A binder for this site has to cover an oily surface while meeting the charges scattered around it. The target is a probable F420-dependent enzyme of the PPOX class from Lentzea, possibly just one domain of it, and its helices, strands and loops present aromatic and aliphatic side chains alongside acidic and basic ones. All structures and binding outcomes here are computational predictions, not measurements.

Target sequence: MRDLIRMTPAEVETFLQGQKTLIVATIGRNGLPHLAPMWFAWVDGELVFCTDRKSQKILNLQRDPRCSVLAEAGETYDQLRGVHMEGVTEFTPDLGRVVDAVVERNFGEVGDDPEAREALRKAMSRRVAVIFRPTKIASWDHRKTMSGVNP

Starting design, a 64-residue minibinder with two helices: MEDSDSDEEIKAFKKVQKSLYRRMKKKAKKNSGNSGKKLKDSEKAIKKFLKKLYEIMKEFLALN

This is the structural model for those sequences.
């Protein structure tokens, strides 16, 4: 059953492209995971996000780069689908490319206006950019049961 | 840790909105010539654009 509902690498990519946010889990000082939804994108094929340099998630990642991410969808059991990744993070000085990628992905046509884009880059210029490097991926898509699976 | 980057982002975004409105309105006035109808239509388009940008940025700041 689990093998039958697992996403292929191409299906994982398609699923993530359709998601606006990831839930990002970082290791808190109190030993409990800290969870936050994040807009995300890709730069050079690697998953990236950027956020306030003083945020709890950045403070956590500075101390411990281990990170888990989750995206999921579906309202009923037969529609449940998701991707969970474990991995590590790396900070990158290439904030401009990360901001561009997030804006392209999430601001629609408004983000394509050159003056709006430049202004958004300036407004976000104090953020910290993060690369997430997965080491383990789990996925499920219950829509693959009975109606679409060919053993 | 009194000042945060989000406060500075909010200030920067407010400047962006104001500056974009002024520049887009100036371009619309130049392109409309003396046509009041063309200018009115352009101002509607500018307001719609800026409203959409504002709504997306509010969502972005709330999450990120």
């Amino acid at each position: 059953m689990r093998d039958l509902i697992r996403m292929t690498p191409a299906e994982v990519e398609t699923f993530l492209q359709g998601q606006k946010t990831l839930i990002v889990a970082t290791i808190g000082r109190n030993g409990l995971p800290h969870l936050a939804p994040m807009w995300f994108a890709w730069v050079d094929g690697e998953l990236v996000f950027c956020t306030d340099r003083k945020s709890q998630k950045i403070l956590n990642l500075q101390r411990d780069p281990r990170c888990s991410v989750l995206a999921e969808a579906g309202e009923t059991y037969d529609q449940l689908r998701g991707v969970h990744m474990e991995g590590v993070t790396e900070f990158t000085p290439d904030l401009g490319r990360v901001v561009d990628a997030v804006v392209e992905r999430n601001f629609g046509e408004v983000g394509d206006d050159p003056e709006a884009r430049e202004a958004l880059r300036k407004a976000m210029s104090r953020r910290v950019a993060v690369i997430f490097r997965p080491t383990k991926i789990a996925s499920w898509d219950h829509r693959k049961t009975m109606s679409g699976v060919n053993p | 840790m009194e000042d945060s980057d989000s406060d500075e982002e909010i200030k920067a975004f407010k400047k962006v909105q104001k500056s974009l409105y002024r520049r887009m309105k100036k371009k619309a006035k130049k392109n409309s010539g003396n046509s009041g109808k063309k200018l009115k239509d352009s101002e509607k388009a500018i307001k719609k654009f800026l409203k959409k940008l504002y709504e997306i940025m509010k969502e972005f700041l709330a999450l990120n």

Each variant is built on and compared with the reference, the best design so far, which at first is the starting design.

## Variant 1: M24K

M24, in the binder's first helix, has no lasting contact with the target. With lysine there, the design is more likely to bind, by the model, and becomes the reference. K24 forms salt bridges with target D113 and E115, so the gain probably comes from placing a positive charge within reach of two carboxylates.

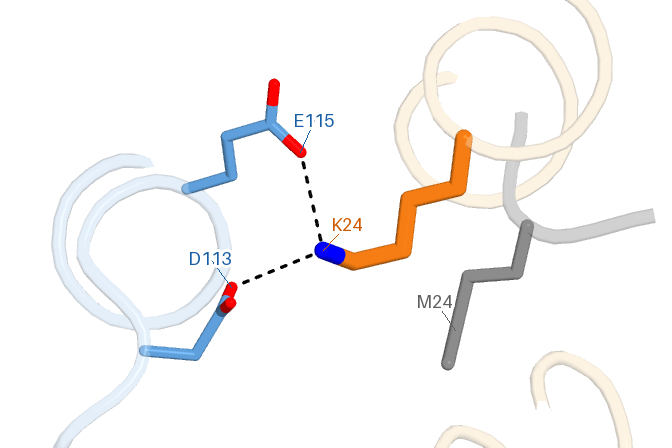
M24K beside target D113 and E115, with the old side chain gray, the new one orange and target residues blue. Here and below, any dashes link polar atoms that lie close in one sampled model; the text goes by what most predictions agree on, which may be fewer bonds.

## Variant 2: F60L

F60, in the binder's second helix, lies against target W39, V102, F107, M124 and R127. The model rates the leucine variant less likely to bind, and it is dropped. No reliable placement emerges, so its contacts are unknown. Leucine is hydrophobic too, but may be too small to fill the space the ring occupies.

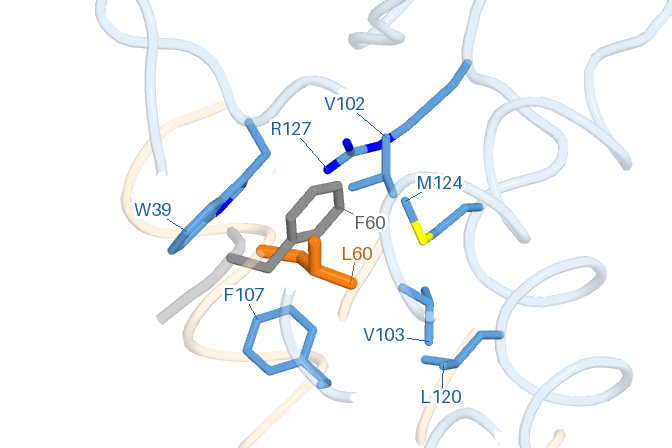
F60L among target W39, V102, F107, M124 and R127.

## Variant 3: K24R, F49N, M57I

Binder K24 pairs with target D113 and E115, F49 touches V110, D113 and A116, and M57 touches F107 and L120. Swapping all three makes binding far less likely, by the model, and the reference stays. The binder cannot be placed with confidence. Arginine keeps the charge, so the polar asparagine and the branched isoleucine are more natural suspects, though no swap is isolated.

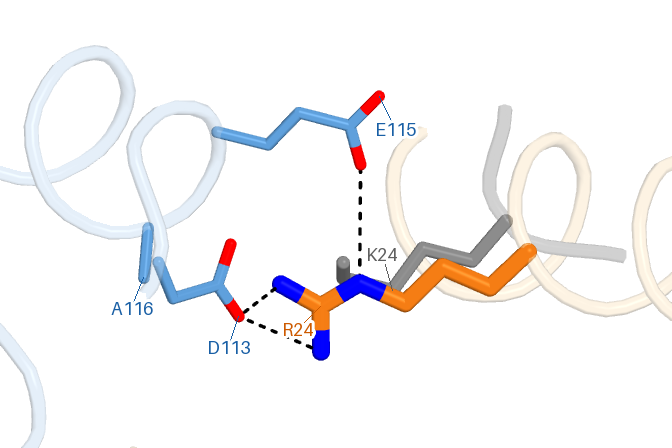
K24R near target D113, E115 and A116.

## Variant 4: F49N, L53F

These binder residues sit a helical turn apart, F49 against target V110, D113 and A116, and L53 against F107, V110 and L120. This variant is predicted to be far less likely to bind and is discarded. Its position on the target is uncertain. Asparagine may give up nonpolar contact, phenylalanine may crowd its neighbours, or both.

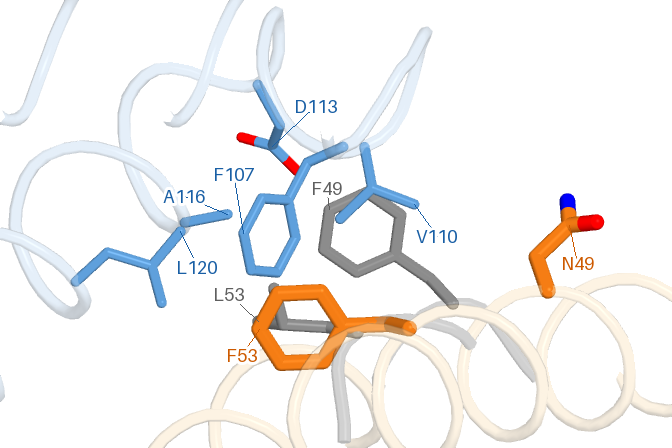
L53F and F49N with target F107, V110, D113, A116 and L120.

## Variant 5: F49Y, L53I

The same two binder residues, which share target V110, now receive milder swaps. By the model, the design is less likely to bind, so neither is kept. Again there is no dependable structure. An added hydroxyl and a branch nearer the backbone are small changes, which suggests that at least one of these positions is particular about its side chain.

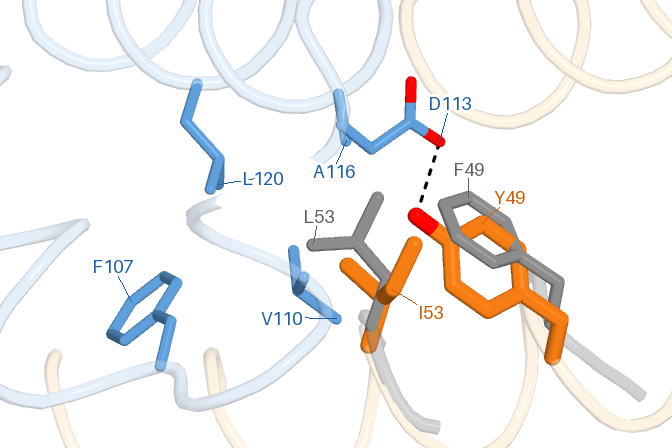
F49Y and L53I facing target F107, V110, D113, A116 and L120.

## Variant 6: F13K, F49Y

F13, in the binder's first helix, rests on target A123 and M124, while F49 covers V110, D113 and A116. The pair of swaps leaves the design far less likely to bind in the model, and is set aside. The model cannot settle on a complex. Putting a charge against nonpolar residues at position 13 could be costly, but the tyrosine may contribute too.

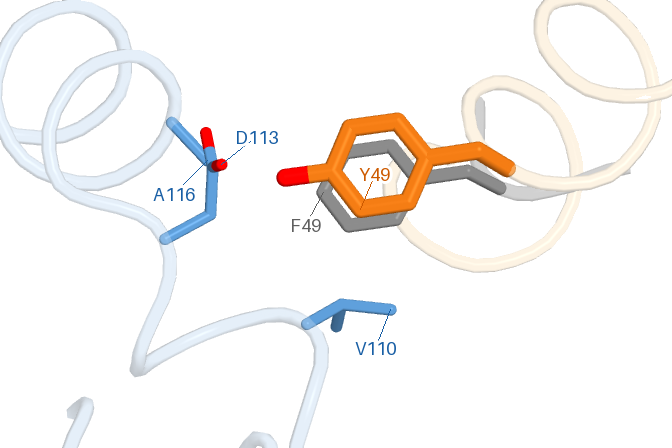
F49Y near target V110, D113 and A116, with the variant laid onto the earlier design's pose.

## Variant 7: E9S, M57A, E59R

Binder E9 forms a salt bridge with target R127, M57 contacts F107 and L120, and E59 pairs with K20 while touching W39. Binding comes out less likely in the prediction, and the reference holds. No trustworthy contacts are available. The swaps remove both acidic partners, shrink a hydrophobic side chain and put arginine near a lysine, any of which could matter.

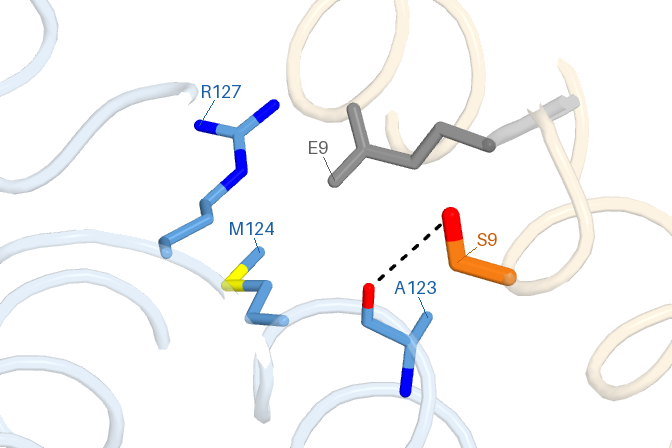
E9S near target A123, M124 and R127.

## Variant 8: S19D, L63I

Binder S19 makes no steady contact, and L63, near the end of the second helix, touches target W39. The model finds this variant more likely to bind, and both swaps carry forward. D19 still has no partner, whereas I63 reaches target T21, P37 and M38 as well as W39. That wider contact is a plausible explanation, although the swaps are not tested separately.

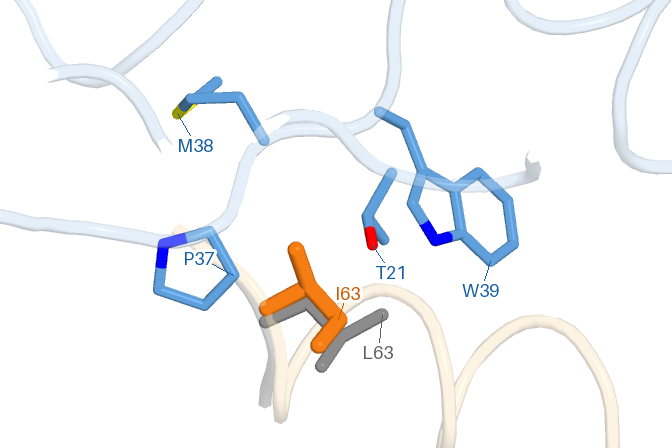
L63I against target T21, P37, M38 and W39.

## Variant 9: M1S, I56A, F60W

Binder M1 has no regular partner, I56 leans on target W39 and F107, and in this reference F60 meets W39, F107, M124 and R127. The result is far more likely to bind, by the model, and all three swaps enter the reference.

S1 stays free, and A56 keeps only F107. W60 leaves R127 and contacts target W39, C50, V99, V102, V103, F107 and M124. Elsewhere, binder L53 gains target A116 and N64 gains M38 and a hydrogen bond to the P37 backbone, while D5 loses K54. The larger ring seems to fill a hydrophobic pocket more fully, perhaps with room made by alanine one turn away, but the credit belongs to the set.

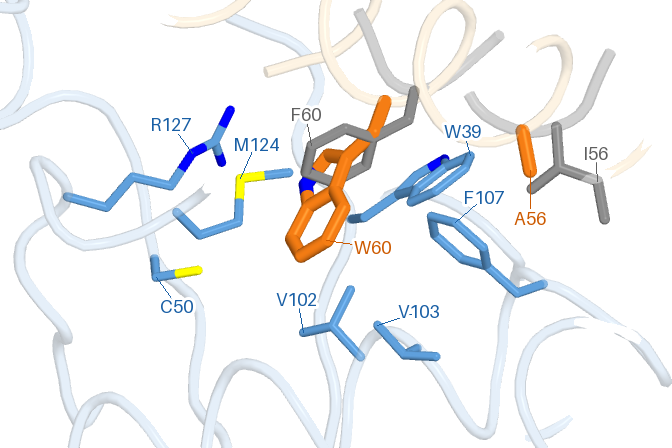
F60W and I56A among target W39, C50, V102, V103, F107, M124 and R127.

## Variant 10: I63W, N64W

Binder I63 lies along target T21, P37, M38 and W39. N64 touches M38 and hydrogen-bonds to target K57 and the P37 backbone. Two tryptophans here make the design less likely to bind, the model says, and are not retained. W63 touches only P37 and W39, and W64 has just a backbone hydrogen bond to target K57. Compact side chains appear to fit this spot better.

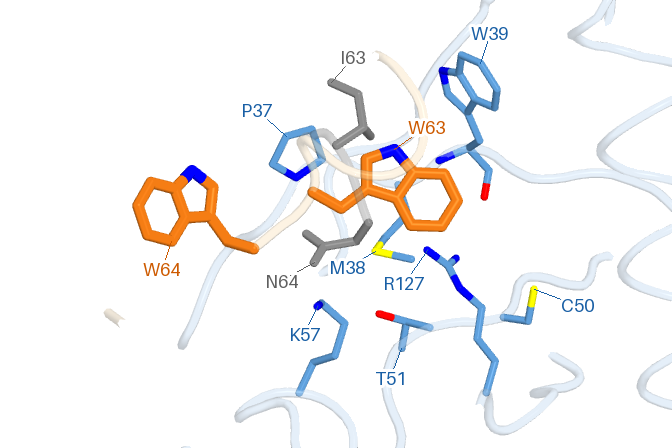
N64W and I63W near target P37, M38, W39 and K57, with the old binder laid onto the new pose.

## Variant 11: K24Y, L53F, A56W

Binder K24 bridges target D113 and E115, L53 contacts F107, V110 and A116, and A56 touches F107. With three aromatics in their place, the model judges binding far less likely, and the reference is unchanged.

Y24 trades both salt bridges for a hydrogen bond to D113. F53 exchanges A116 for L120, and W56 adds G108 and V110. Contacts shift nearby, with binder K52 losing target V110 and M57 losing F107. Lost charge pairing and crowding along the second helix could each be responsible.

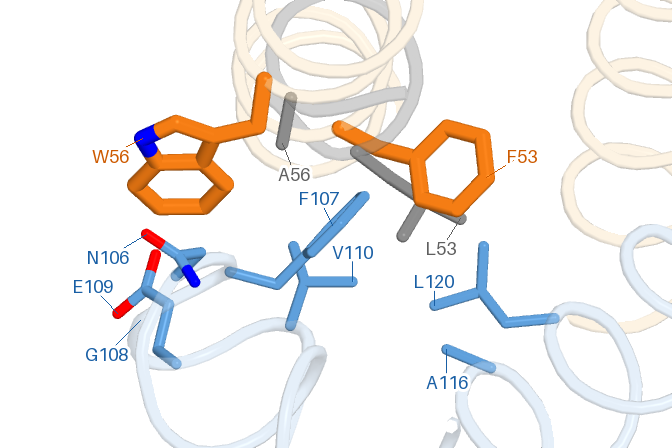
A56W and L53F beside target F107, G108, V110, A116 and L120.

## Variant 12: Q17A

Q17, in the binder's first helix, has no persistent contact with the target. The alanine variant is far less likely to bind, by the model, and is dropped. A17 touches no target residue either, but binder L53 loses target A116, and N64 loses its hydrogen bonds to target P37 and K57. Local contacts do not explain this; glutamine may help hold the binder's own shape.

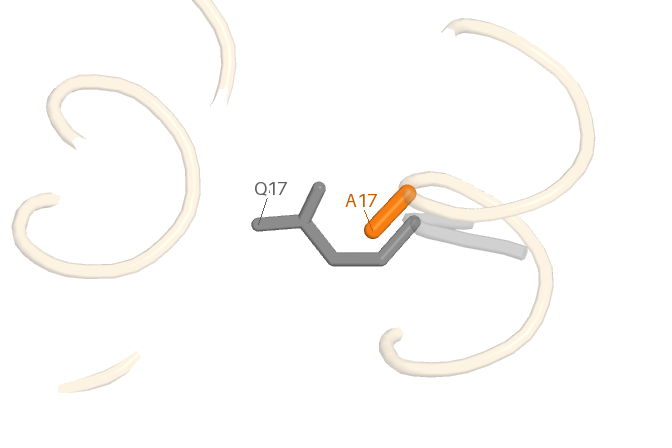
Q17A, with no target residue close enough to be drawn.

## Variant 13: M57F

Binder M57 sits against target F107 and L120. Phenylalanine makes the design more likely to bind, according to the model, and this becomes the reference. F57 contacts F107 and M124. Around it, binder L53 picks up target L120, F49 gains A116 and V16 gains K122, while F13 loses M124 and R23 no longer lies against E115. A rigid ring probably fills this nonpolar patch better than a flexible chain.

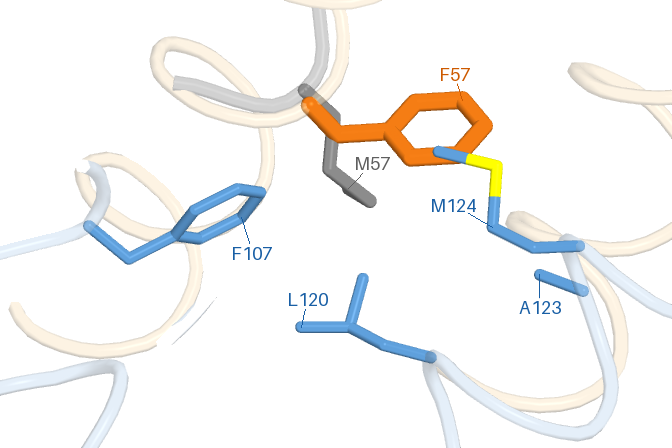
M57F among target F107, L120, A123 and M124.

## Variant 14: A56V

Binder A56 touches only target F107. By the model, the valine variant is about as likely to bind, so alanine stays. V56 reaches W39 as well as F107. The position seems to have room for a little more bulk, but the extra contact brings no clear benefit.

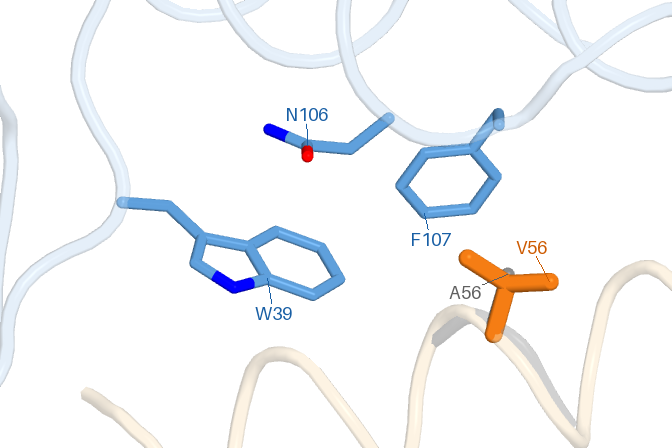
A56V beside target W39, N106 and F107.

## Variant 15: K26R, S32A

Neither K26 nor S32, both in the binder's first helix, engages the target steadily. The predicted likelihood of binding is essentially unchanged, and the reference stands. R26 and A32 find no partners, as might be expected of conservative swaps away from the interface.

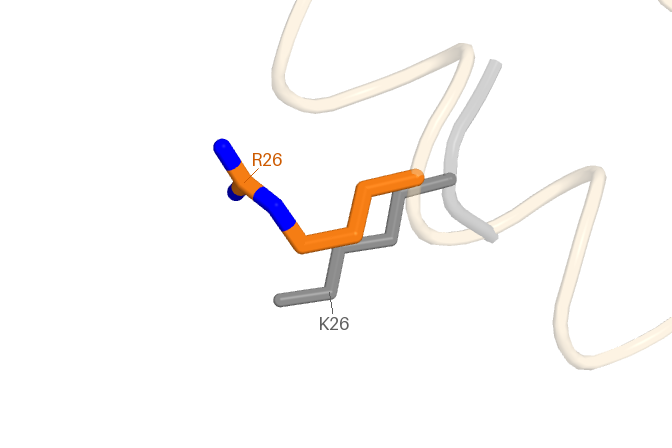
K26R, with no target residue near enough to show.

## Variant 16: L53F, W60Y

Binder L53 contacts target F107, V110, A116 and L120, and W60 occupies the pocket of W39, C50, V99, V102, V103, F107 and M124. The model makes this variant far less likely to bind, and neither swap is kept.

F53 trades F107 for A119. Y60 hydrogen-bonds to target R127 and the C50 backbone but misses all three valines. The new polar contacts probably fail to repay the lost hydrophobic ones. L53F may also hurt, since every variant containing it fares poorly, though it is never tried alone.

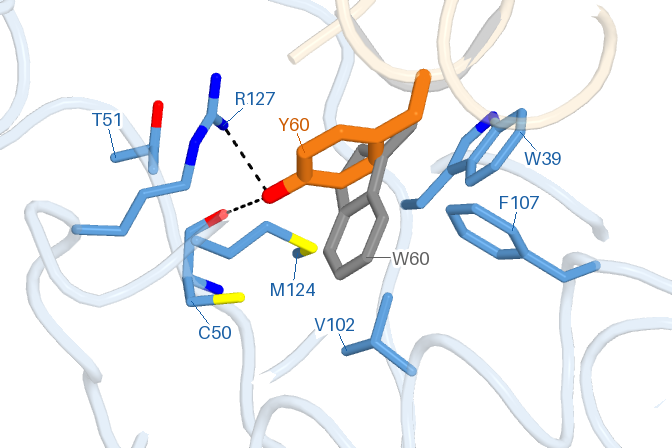
W60Y with target W39, C50, V102, F107, M124 and R127.

## The final design

The best design overall is variant 13, which carries M1S, S19D, M24K, I56A, M57F, F60W and L63I. It is far more likely to bind than the starting design, by the model, and its interface is predicted with confidence.

Final sequence: SEDSDSDEEIKAFKKVQKDLYRRKKKKAKKNSGNSGKKLKDSEKAIKKFLKKLYEAFKEWLAIN

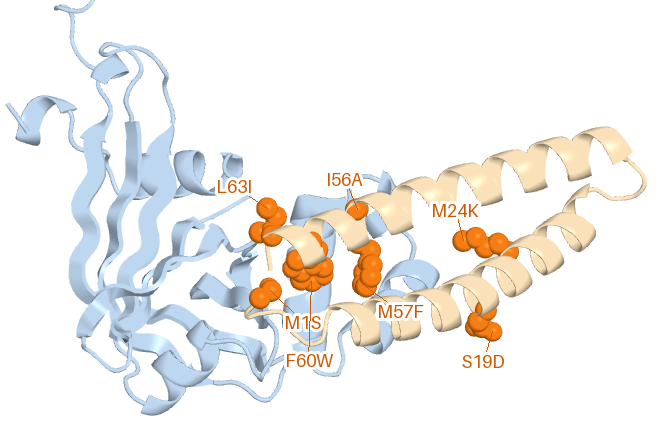
The whole final complex, with the target pale blue, the binder pale orange and side chains that differ from the start as orange spheres.

## What this target wants

The predictions favor a hydrophobic core on the binder's second helix: tryptophan at 60 reaching target V99, V102 and V103, phenylalanine at 57 against F107 and M124, and alanine or valine at 56. The best design also keeps F49 and L53 near target V110, F13 against L120 and A123, and compact I63 and N64 along the strand at P37 and M38.

Around that core, they favor complementary charge, most clearly lysine at 24 facing target D113 and E115. Binder E8, E9 and E59 remain paired with target R126, R127 and K20.

They disfavor leucine at 60, and also alanine at 17, even though that position makes no steady contact. On evidence from combined swaps only, they also argue against tyrosine at 60, polar replacements for F13 or F49, stripping the acidic partners, and bulky rings at 53, 56, 63 or 64.